# Mutating a minibinder against a DUF6314 domain protein

Target, a DUF6314 domain-containing protein from Aplanochytrium stocchinoi: MGDVFKLKQSLFAVLKGQWRFSRRVFHIDGTPMGSVEDAVATFSSPKDSNLECSSSSPNAFASECFNKPKLLYREQGEMIMPNKDRTKLKFYREYLYKFSSDTEADVYFYQPGNESEHLKFFHHVGVNDEGINCTEHLCIADIYKVDMKFLSEEKLSMKWRVKGPQKDYAIETLMVKEKKSNSG

Starting minibinder, 94 residues: MDLDDYVLIKKLEFTEELNGREFKITVRRLRHKDDPDDIRIIIQLEADGFPPSATLEYEDRENIDLADDDDFDEIAREVKENLDLILIVLGIPF

In silico complex, binder last:
């Protein structure tokens, strides 16, 4: 494996924060299917009060709710469809990341009000010396495979290929990390 | 958007089948409690356990009145007819 950017921090620490992204979706023959421009994604600590632990615990690291560290991924932006340049759909969706180590996370489809142990699994992300290893997601007869790369600690590329009997398209997302917004 | 600031004016629910899965689509017209000219159209896409949900907001376009019932029905029809493309652009498996 040639030029692989190596993280200087845990995956949790690199991801946490606010990112801007763009997304292009196209059929494998190059025909555009839609895009998302200048959108925002955040990886933030969940606001679930059930996961907060008292500081009176004998071991603060072990006592942080006896749960894996978590980040709630939320993305929002405007969808731009081919041949519908006057139709705008704002969107928002969420995933939950649960970190089993400095380099490993399981990603779940998130449902507000549903605790993390009951969420449906999406895929796994692992970081090693050869890059980011992501598990495939099988949906019925369709295979969703992602190639994720850190181009720097502030720049993340995600390229999905989706193949099935009636699907053959790619989703390319480029995310660039921002300074935290000052919310007052 | 903070939904606590809005009152539900109209709701339409329907289901669509894509790739052997059923999706529930809920289209809501909301009006801000303190500004009757602030009308929003919110679309919720759900399937049990996969994908769990996505929320969309329909924005103004030429020749659409968000307060008009016929245009509300047209918005719902557009979502229904383009559901697969919407899910694809969002990157939501189905």
């Amino acid at each position: 494996m040639g030029d692989v950017f190596k993280l200087k921090q845990s995956l949790f620490a690199v991801l946490k924060g606010q990112w801007r992204f763009s997304r292009r979706v196209f059929h494998i023959d190059g025909t555009p299917m839609g895009s998302v421009e200048d959108a925002v994604a955040t990886f933030s600590s969940p606001k679930d009060s059930n996961l907060e632990c008292s500081s009176s615990s004998p071991n603060a690291f072990a006592s942080e709710c006896f749960n894996k560290p978590k980040l709630l991924y939320r993305e929002q932006g405007e969808m731009i469809m081919p041949n519908k340049d006057r139709t705008k759909l704002k969107f928002y969706r969420e995933y939950l990341y649960k970190f089993s180590s400095d380099t490993e996370a399981d990603v779940y489809f998130y449902q507000p009000g549903n605790e993390s142990e009951h969420l449906k699994f999406f895929h796994h992300v692992g970081v090693n010396d050869e890059g980011i290893n992501c598990t495939e997601h099988l949906c019925i007869a369709d295979i969703y495979k992602v190639d994720m790369k850190f181009l720097s600690e502030e720049k993340l590329s995600m390229k999905w290929r989706v193949k099935g009997p009636q699907k053959d398209y790619a989703i390319e997302t480029l995310m660039v990390k921002e300074k935290k917004s000052n919310s007052g | 958007m903070d939904l606590d600031d809005y009152v539900l004016i109209k709701k339409l629910e329907f289901t669509e089948e894509l790739n052997g899965r059923e999706f529930k689509i809920t289209v809501r017209r909301l009006r801000h409690k303190d500004d009757p000219d602030d009308i929003r159209i919110i679309i919720q896409l759900e399937a049990d356990g996969f994908p769990p949900s996505a929320t969309l907001e329909y924005e103004d376009r030429e020749n659409i009145d968000l307060a008009d019932d016929d245009d509300f029905d047209e918005i719902a029809r557009e979502v229904k007819e383009n559901l697969d493309l919407i899910l694809i652009v969002l990157g939501i498996p189905f």

The site is mostly β-sheet. Binder residues Thr55 to Glu59 pair through their backbone with the target strand running from Lys88 to Tyr92. The binder's helix lies across target Met33, Met79, Met81, Leu89 and Phe91, and its tail reaches target Tyr144 and Lys167.

All structures and binding effects here are computed, and only experiments could confirm them. Each candidate is built on and compared with the reference, meaning the best design so far.

## Candidate 1: p.Leu90Ile/p.Phe94Met

This pair ranks lower than the starting design. Binder Ile90 keeps leucine's contacts with target Met79 and Phe91 and its backbone hydrogen bonds to Arg23 and Arg93. At the tail, Met94 still bonds to target Tyr144 but loses Lys167. The cost could come from that loss or from β-branched isoleucine, which suits a helix less well.

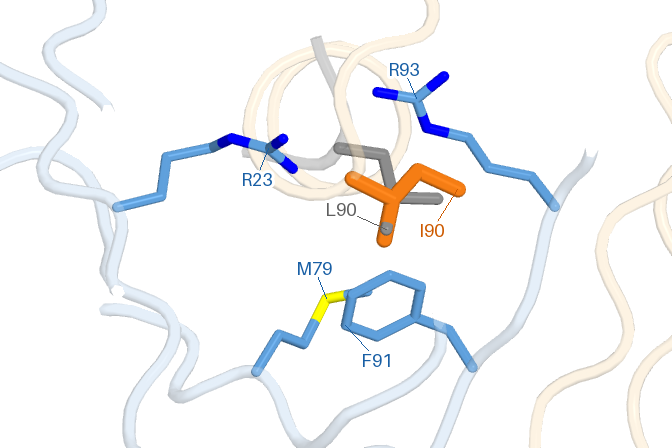
The p.Leu90Ile mutation beside target Arg23, Met79, Phe91 and Arg93, with the old side chain gray, the new one orange and target residues blue. Only one of the repeated predictions is pictured each time, with dashes for its possible hydrogen bonds; the text counts only contacts that most of the models share.

## Candidate 2: p.Ile88Leu

The modelled interaction is essentially unchanged, so the reference stays. Binder Ile88 touches target Met33 and Tyr169, whereas leucine keeps only Tyr169. The Met33 contact seems dispensable here.

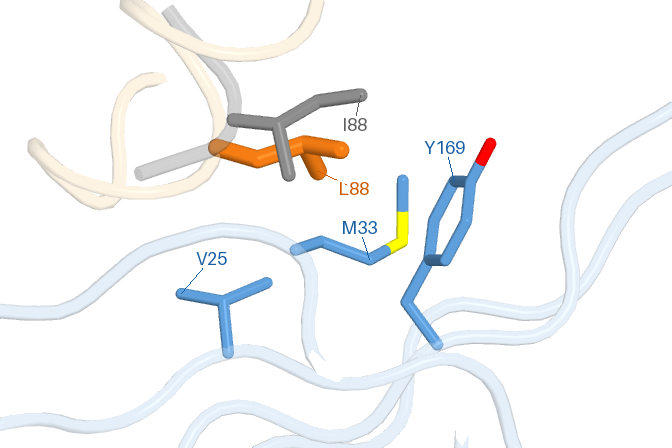
The p.Ile88Leu mutation with target Val25, Met33 and Tyr169.

## Candidate 3: p.Glu59Trp/p.Leu90Met

This candidate ranks level with the reference and is not kept. Binder Trp59 gives up a salt bridge to target Lys90, but also removes a negative charge near target Glu78, and lies against both residues. Those effects may cancel. Binder Met90, flexible and hydrophobic, reproduces leucine's contacts.

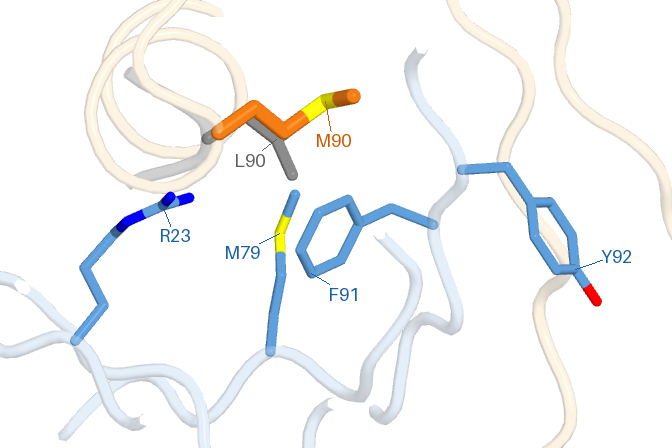
The p.Leu90Met mutation with target Arg23, Met79, Phe91 and Tyr92.

## Candidate 4: p.Leu56Glu/p.Val89Thr

The modelled interaction gets much weaker. Binder Glu56 still meets target Phe91, now placing a carboxylate against an aromatic ring. Binder Thr89 trades target Gly34 for Met79 and a backbone hydrogen bond to Arg23, while binder Glu59 loses its backbone pairing with target Lys88. Both mutations bring polar groups into a greasy region, a plausible penalty, though their shares cannot be separated.

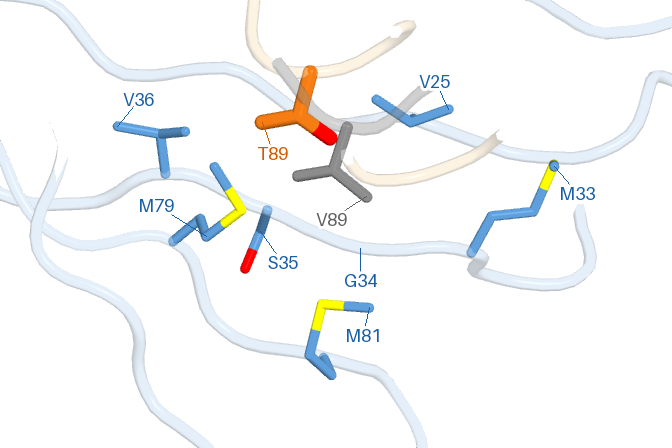
The p.Val89Thr mutation among target Val25, Met33, Gly34, Met79 and Met81.

## Candidate 5: p.Leu56Val/p.Leu90Val

With both leucines shortened, the design is expected to be a weaker binder. Binder Val56 touches target Leu89 instead of Phe91. Binder Val90 retains target Met79, Phe91 and Arg93 but loses the backbone hydrogen bond to Arg23. The smaller side chains probably fill the space around Phe91 less completely.

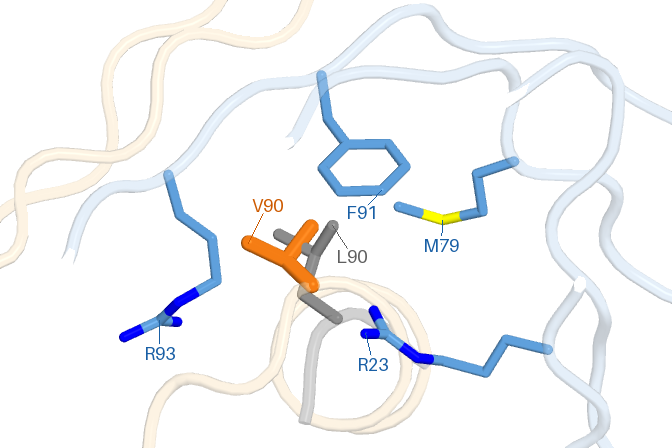
The p.Leu90Val mutation with target Arg23, Met79, Phe91 and Arg93.

## Candidate 6: p.Glu57Asp/p.Tyr58Leu

These strand mutations rank lower. Binder Asp57 keeps the backbone pairing with target Lys90, and binder Leu58 touches target Leu89 as tyrosine does. Further along, however, binder Glu59 detaches from target Lys88 and binder Arg61 loses its hydrogen bond to target Thr87. Aspartate's poor strand propensity or the missing aromatic ring could loosen this end.

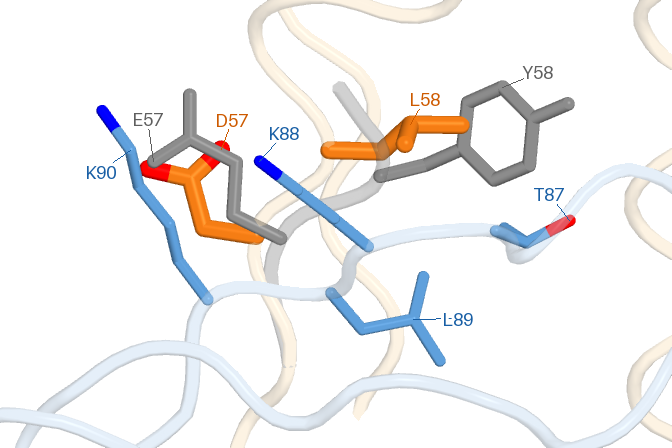
The p.Glu57Asp/p.Tyr58Leu mutations with target Thr87, Lys88, Leu89 and Lys90.

## Candidate 7: p.Pro52Trp

The rank holds steady, and the starting design remains the reference. Tryptophan in this binder loop preserves proline's contact with target Phe109 and adds a backbone hydrogen bond to Gln111. There is apparently room for a large ring, but little reward.

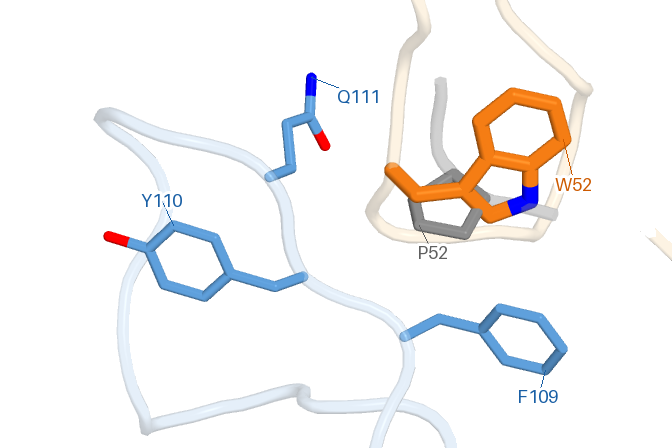
The p.Pro52Trp mutation with target Phe109, Tyr110 and Gln111.

## Candidate 8: p.Ser53Gln

This candidate ranks higher and becomes the reference. Binder Ser53 only grazes target Arg93 and Tyr110. With glutamine, the position makes a backbone hydrogen bond to target Arg93, and neighbouring binder Ala54 settles against the same arginine. Because the bond involves backbone, glutamine may help by adjusting how the start of the strand sits.

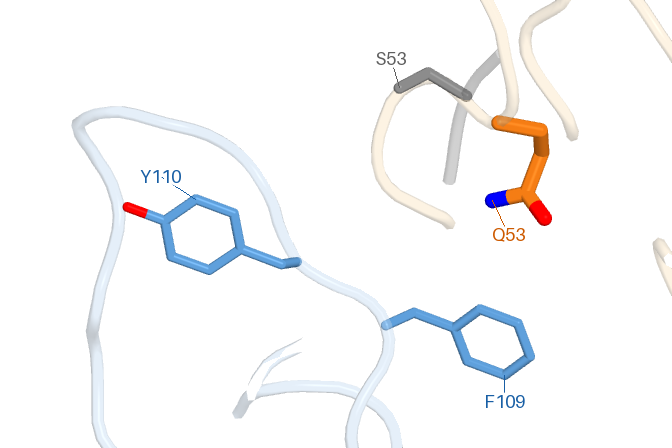
The p.Ser53Gln mutation with target Phe109 and Tyr110.

## Candidate 9: p.Ile88Met/p.Phe94Gln

Against the new reference, the modelled interaction gets weaker. Binder Met88 keeps target Tyr169 and drops Met33, as leucine does at this position. Binder Gln94 largely lets go of target Tyr144 and Lys167, and binder Pro93 loses target His137 and Cys139. A loosened tail is the likelier cause, although neither mutation is tested alone.

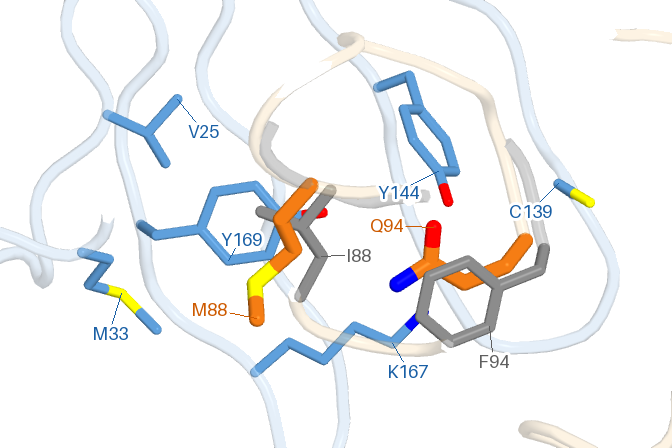
The p.Ile88Met/p.Phe94Gln mutations with target Val25, Met33, Cys139, Tyr144, Lys167 and Tyr169.

## Candidate 10: p.Ile86Gly

A much weaker binder is expected from this single mutation. Binder Ile86 sits among target Met79, Met81 and Leu89, while glycine hardly reaches the methionines and misses the leucine. Removing the side chain probably leaves a hydrophobic cavity, and glycine also tends to destabilize helices.

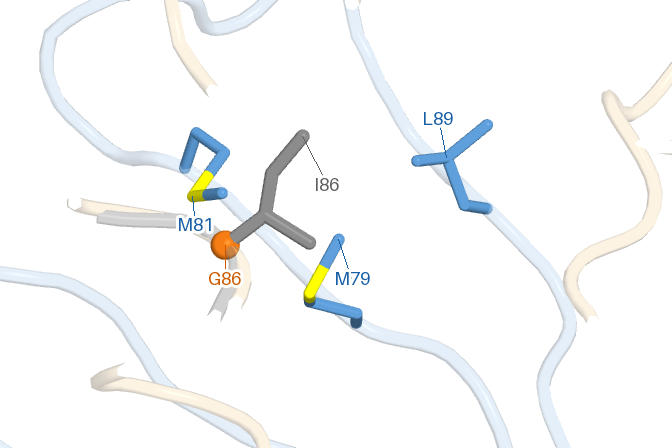
The p.Ile86Gly mutation with target Met79, Met81 and Leu89.

## Candidate 11: p.Asn82Trp/p.Pro93Tyr

The pair ranks about even with the reference and is set aside. On the binder helix, Trp82 extends asparagine's contact with target Met81 to Asn83 and Thr87. In the tail, Tyr93 abandons proline's place among target Phe109, Phe122, His137, Cys139 and Tyr144 and touches Trp160 instead. A gain at one position may offset a loss at the other, or both may be neutral.

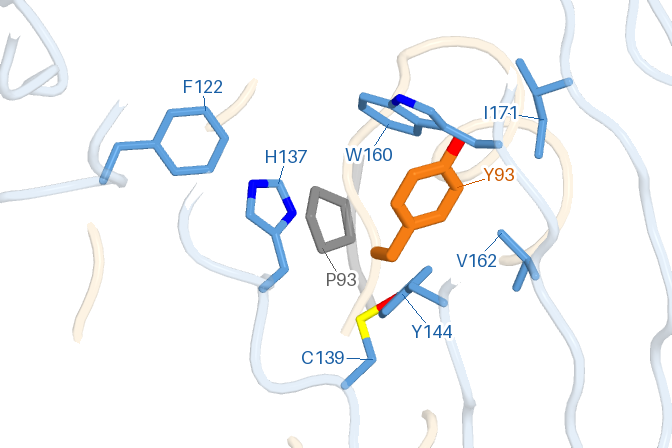
The p.Pro93Tyr mutation with target Phe122, His137, Cys139, Tyr144 and Trp160.

## Candidate 12: p.Arg61Tyr

The design ranks lower with tyrosine here. Binder Arg61 hydrogen-bonds to the backbone of target Asp85 and Arg86 and rests against Thr87, whereas tyrosine finds no lasting partner. Arginine's long, flexible hydrogen-bond donor appears to suit this polar loop better than a stiff ring.

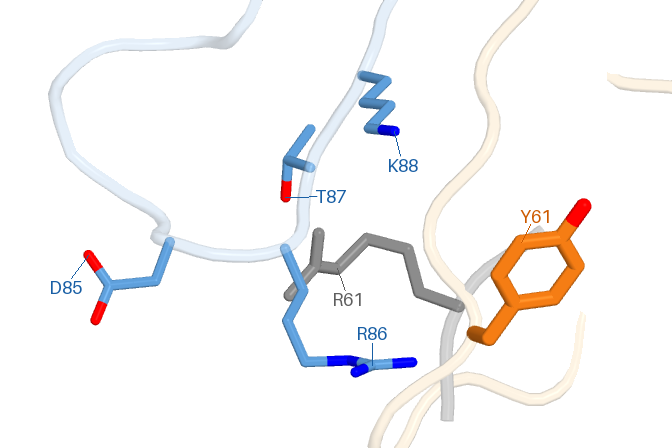
The p.Arg61Tyr mutation with target Asp85, Arg86, Thr87 and Lys88.

## Candidate 13: p.Met1Glu/p.Asn82Leu

This design is expected to be a stronger binder and takes over as the reference, retaining Gln53. Binder residue 1 stays clear of the target as either methionine or glutamate. Binder Leu82 reaches beyond target Met81 to Asn83 and Thr87, and binder Arg61 now forms a salt bridge with target Asp85.

Leucine's added surface and helix preference make it the more plausible contributor, but it is not isolated. Tryptophan makes the same contacts in candidate 11, with a different accompanying mutation and no net gain.

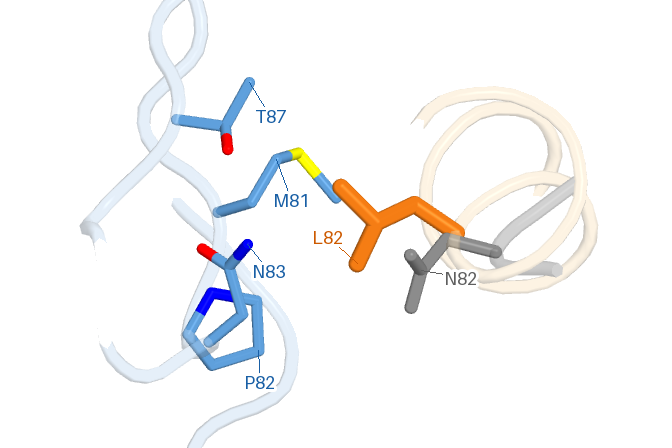
The p.Asn82Leu mutation with target Met81, Pro82, Asn83 and Thr87.

## Candidate 14: p.Pro52Ile/p.Ile86Gly

This combination ranks far lower. Binder Pro52 has no persistent target contact in the current reference, while isoleucine touches target Gln111 and makes a backbone hydrogen bond to it. Binder Gly86 again vacates the patch of target Met79, Met81 and Leu89, and binder Glu59 unpairs from target Lys88. Given its effect alone, glycine probably explains much of the drop.

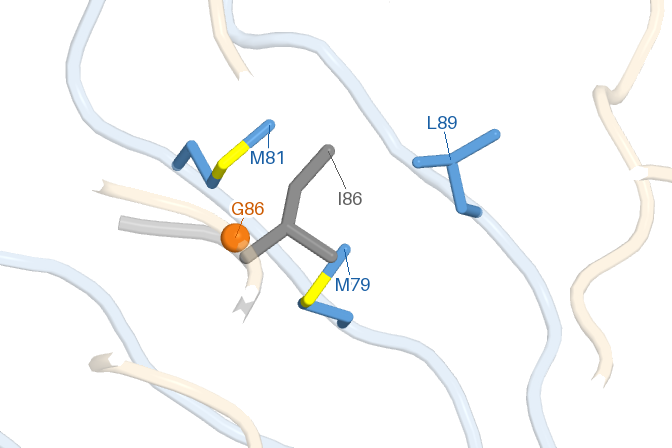
The p.Ile86Gly mutation with target Met79, Met81 and Leu89.

## Candidate 15: p.Pro52Ile

Taken alone, this mutation makes the modelled interaction weaker. Neither proline nor isoleucine holds a contact with the target here, though nearby binder Phe50 loses target Phe109. The contacts explain little, and since tryptophan is tolerated in the starting design, proline itself is not clearly required.

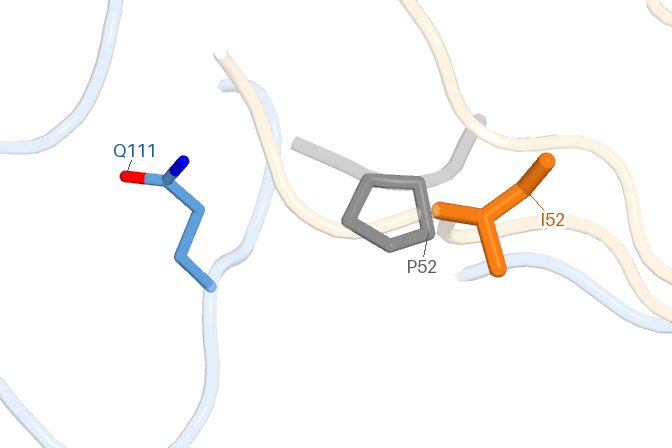
The p.Pro52Ile mutation with target Gln111.

## The resulting design

The best design overall is candidate 13, carrying p.Met1Glu/p.Ser53Gln/p.Asn82Leu. It ranks far higher than the start, and its interface is predicted with confidence. The hydrogen bond from binder Gln53 to target Arg93 does not persist in this model, so the reason for glutamine's benefit remains uncertain.

Final sequence: EDLDDYVLIKKLEFTEELNGREFKITVRRLRHKDDPDDIRIIIQLEADGFPPQATLEYEDRENIDLADDDDFDEIAREVKELLDLILIVLGIPF

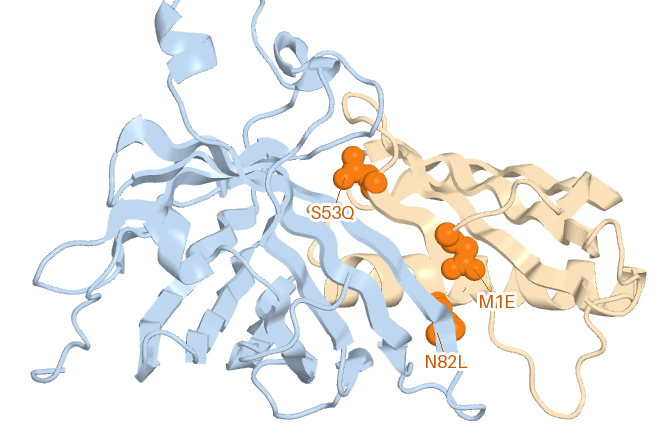
The whole final complex, with the target pale blue, the binder pale orange and side chains that differ from the start as orange spheres.

## What this target wants from a binder

The predictions favor a hydrophobic helix face beside a paired strand. The clearest requirement is a substantial nonpolar side chain at binder position 86, where isoleucine covers target Met79, Met81 and Leu89. Binder Leu56, Val89 and Leu90 complete that surface around target Met79 and Phe91, and Leu82 extends it toward Thr87. Paired mutations that shrink these side chains or make them polar rank lower.

Along the strand, the models favor keeping binder Glu57 and Tyr58 and the backbone pairing with target Lys88, Lys90 and Tyr92. At its ends they prefer Gln53, and Arg61 facing the target's Asp85 loop. Binder Phe94 seems worth retaining near target Tyr144 and Lys167, although it is only changed alongside other mutations. Binder positions 59, 88 and 93 look more forgiving.

The changes to avoid, by these predictions, are glycine at binder position 86, tyrosine at 61, isoleucine at 52, and polar groups within the hydrophobic patch.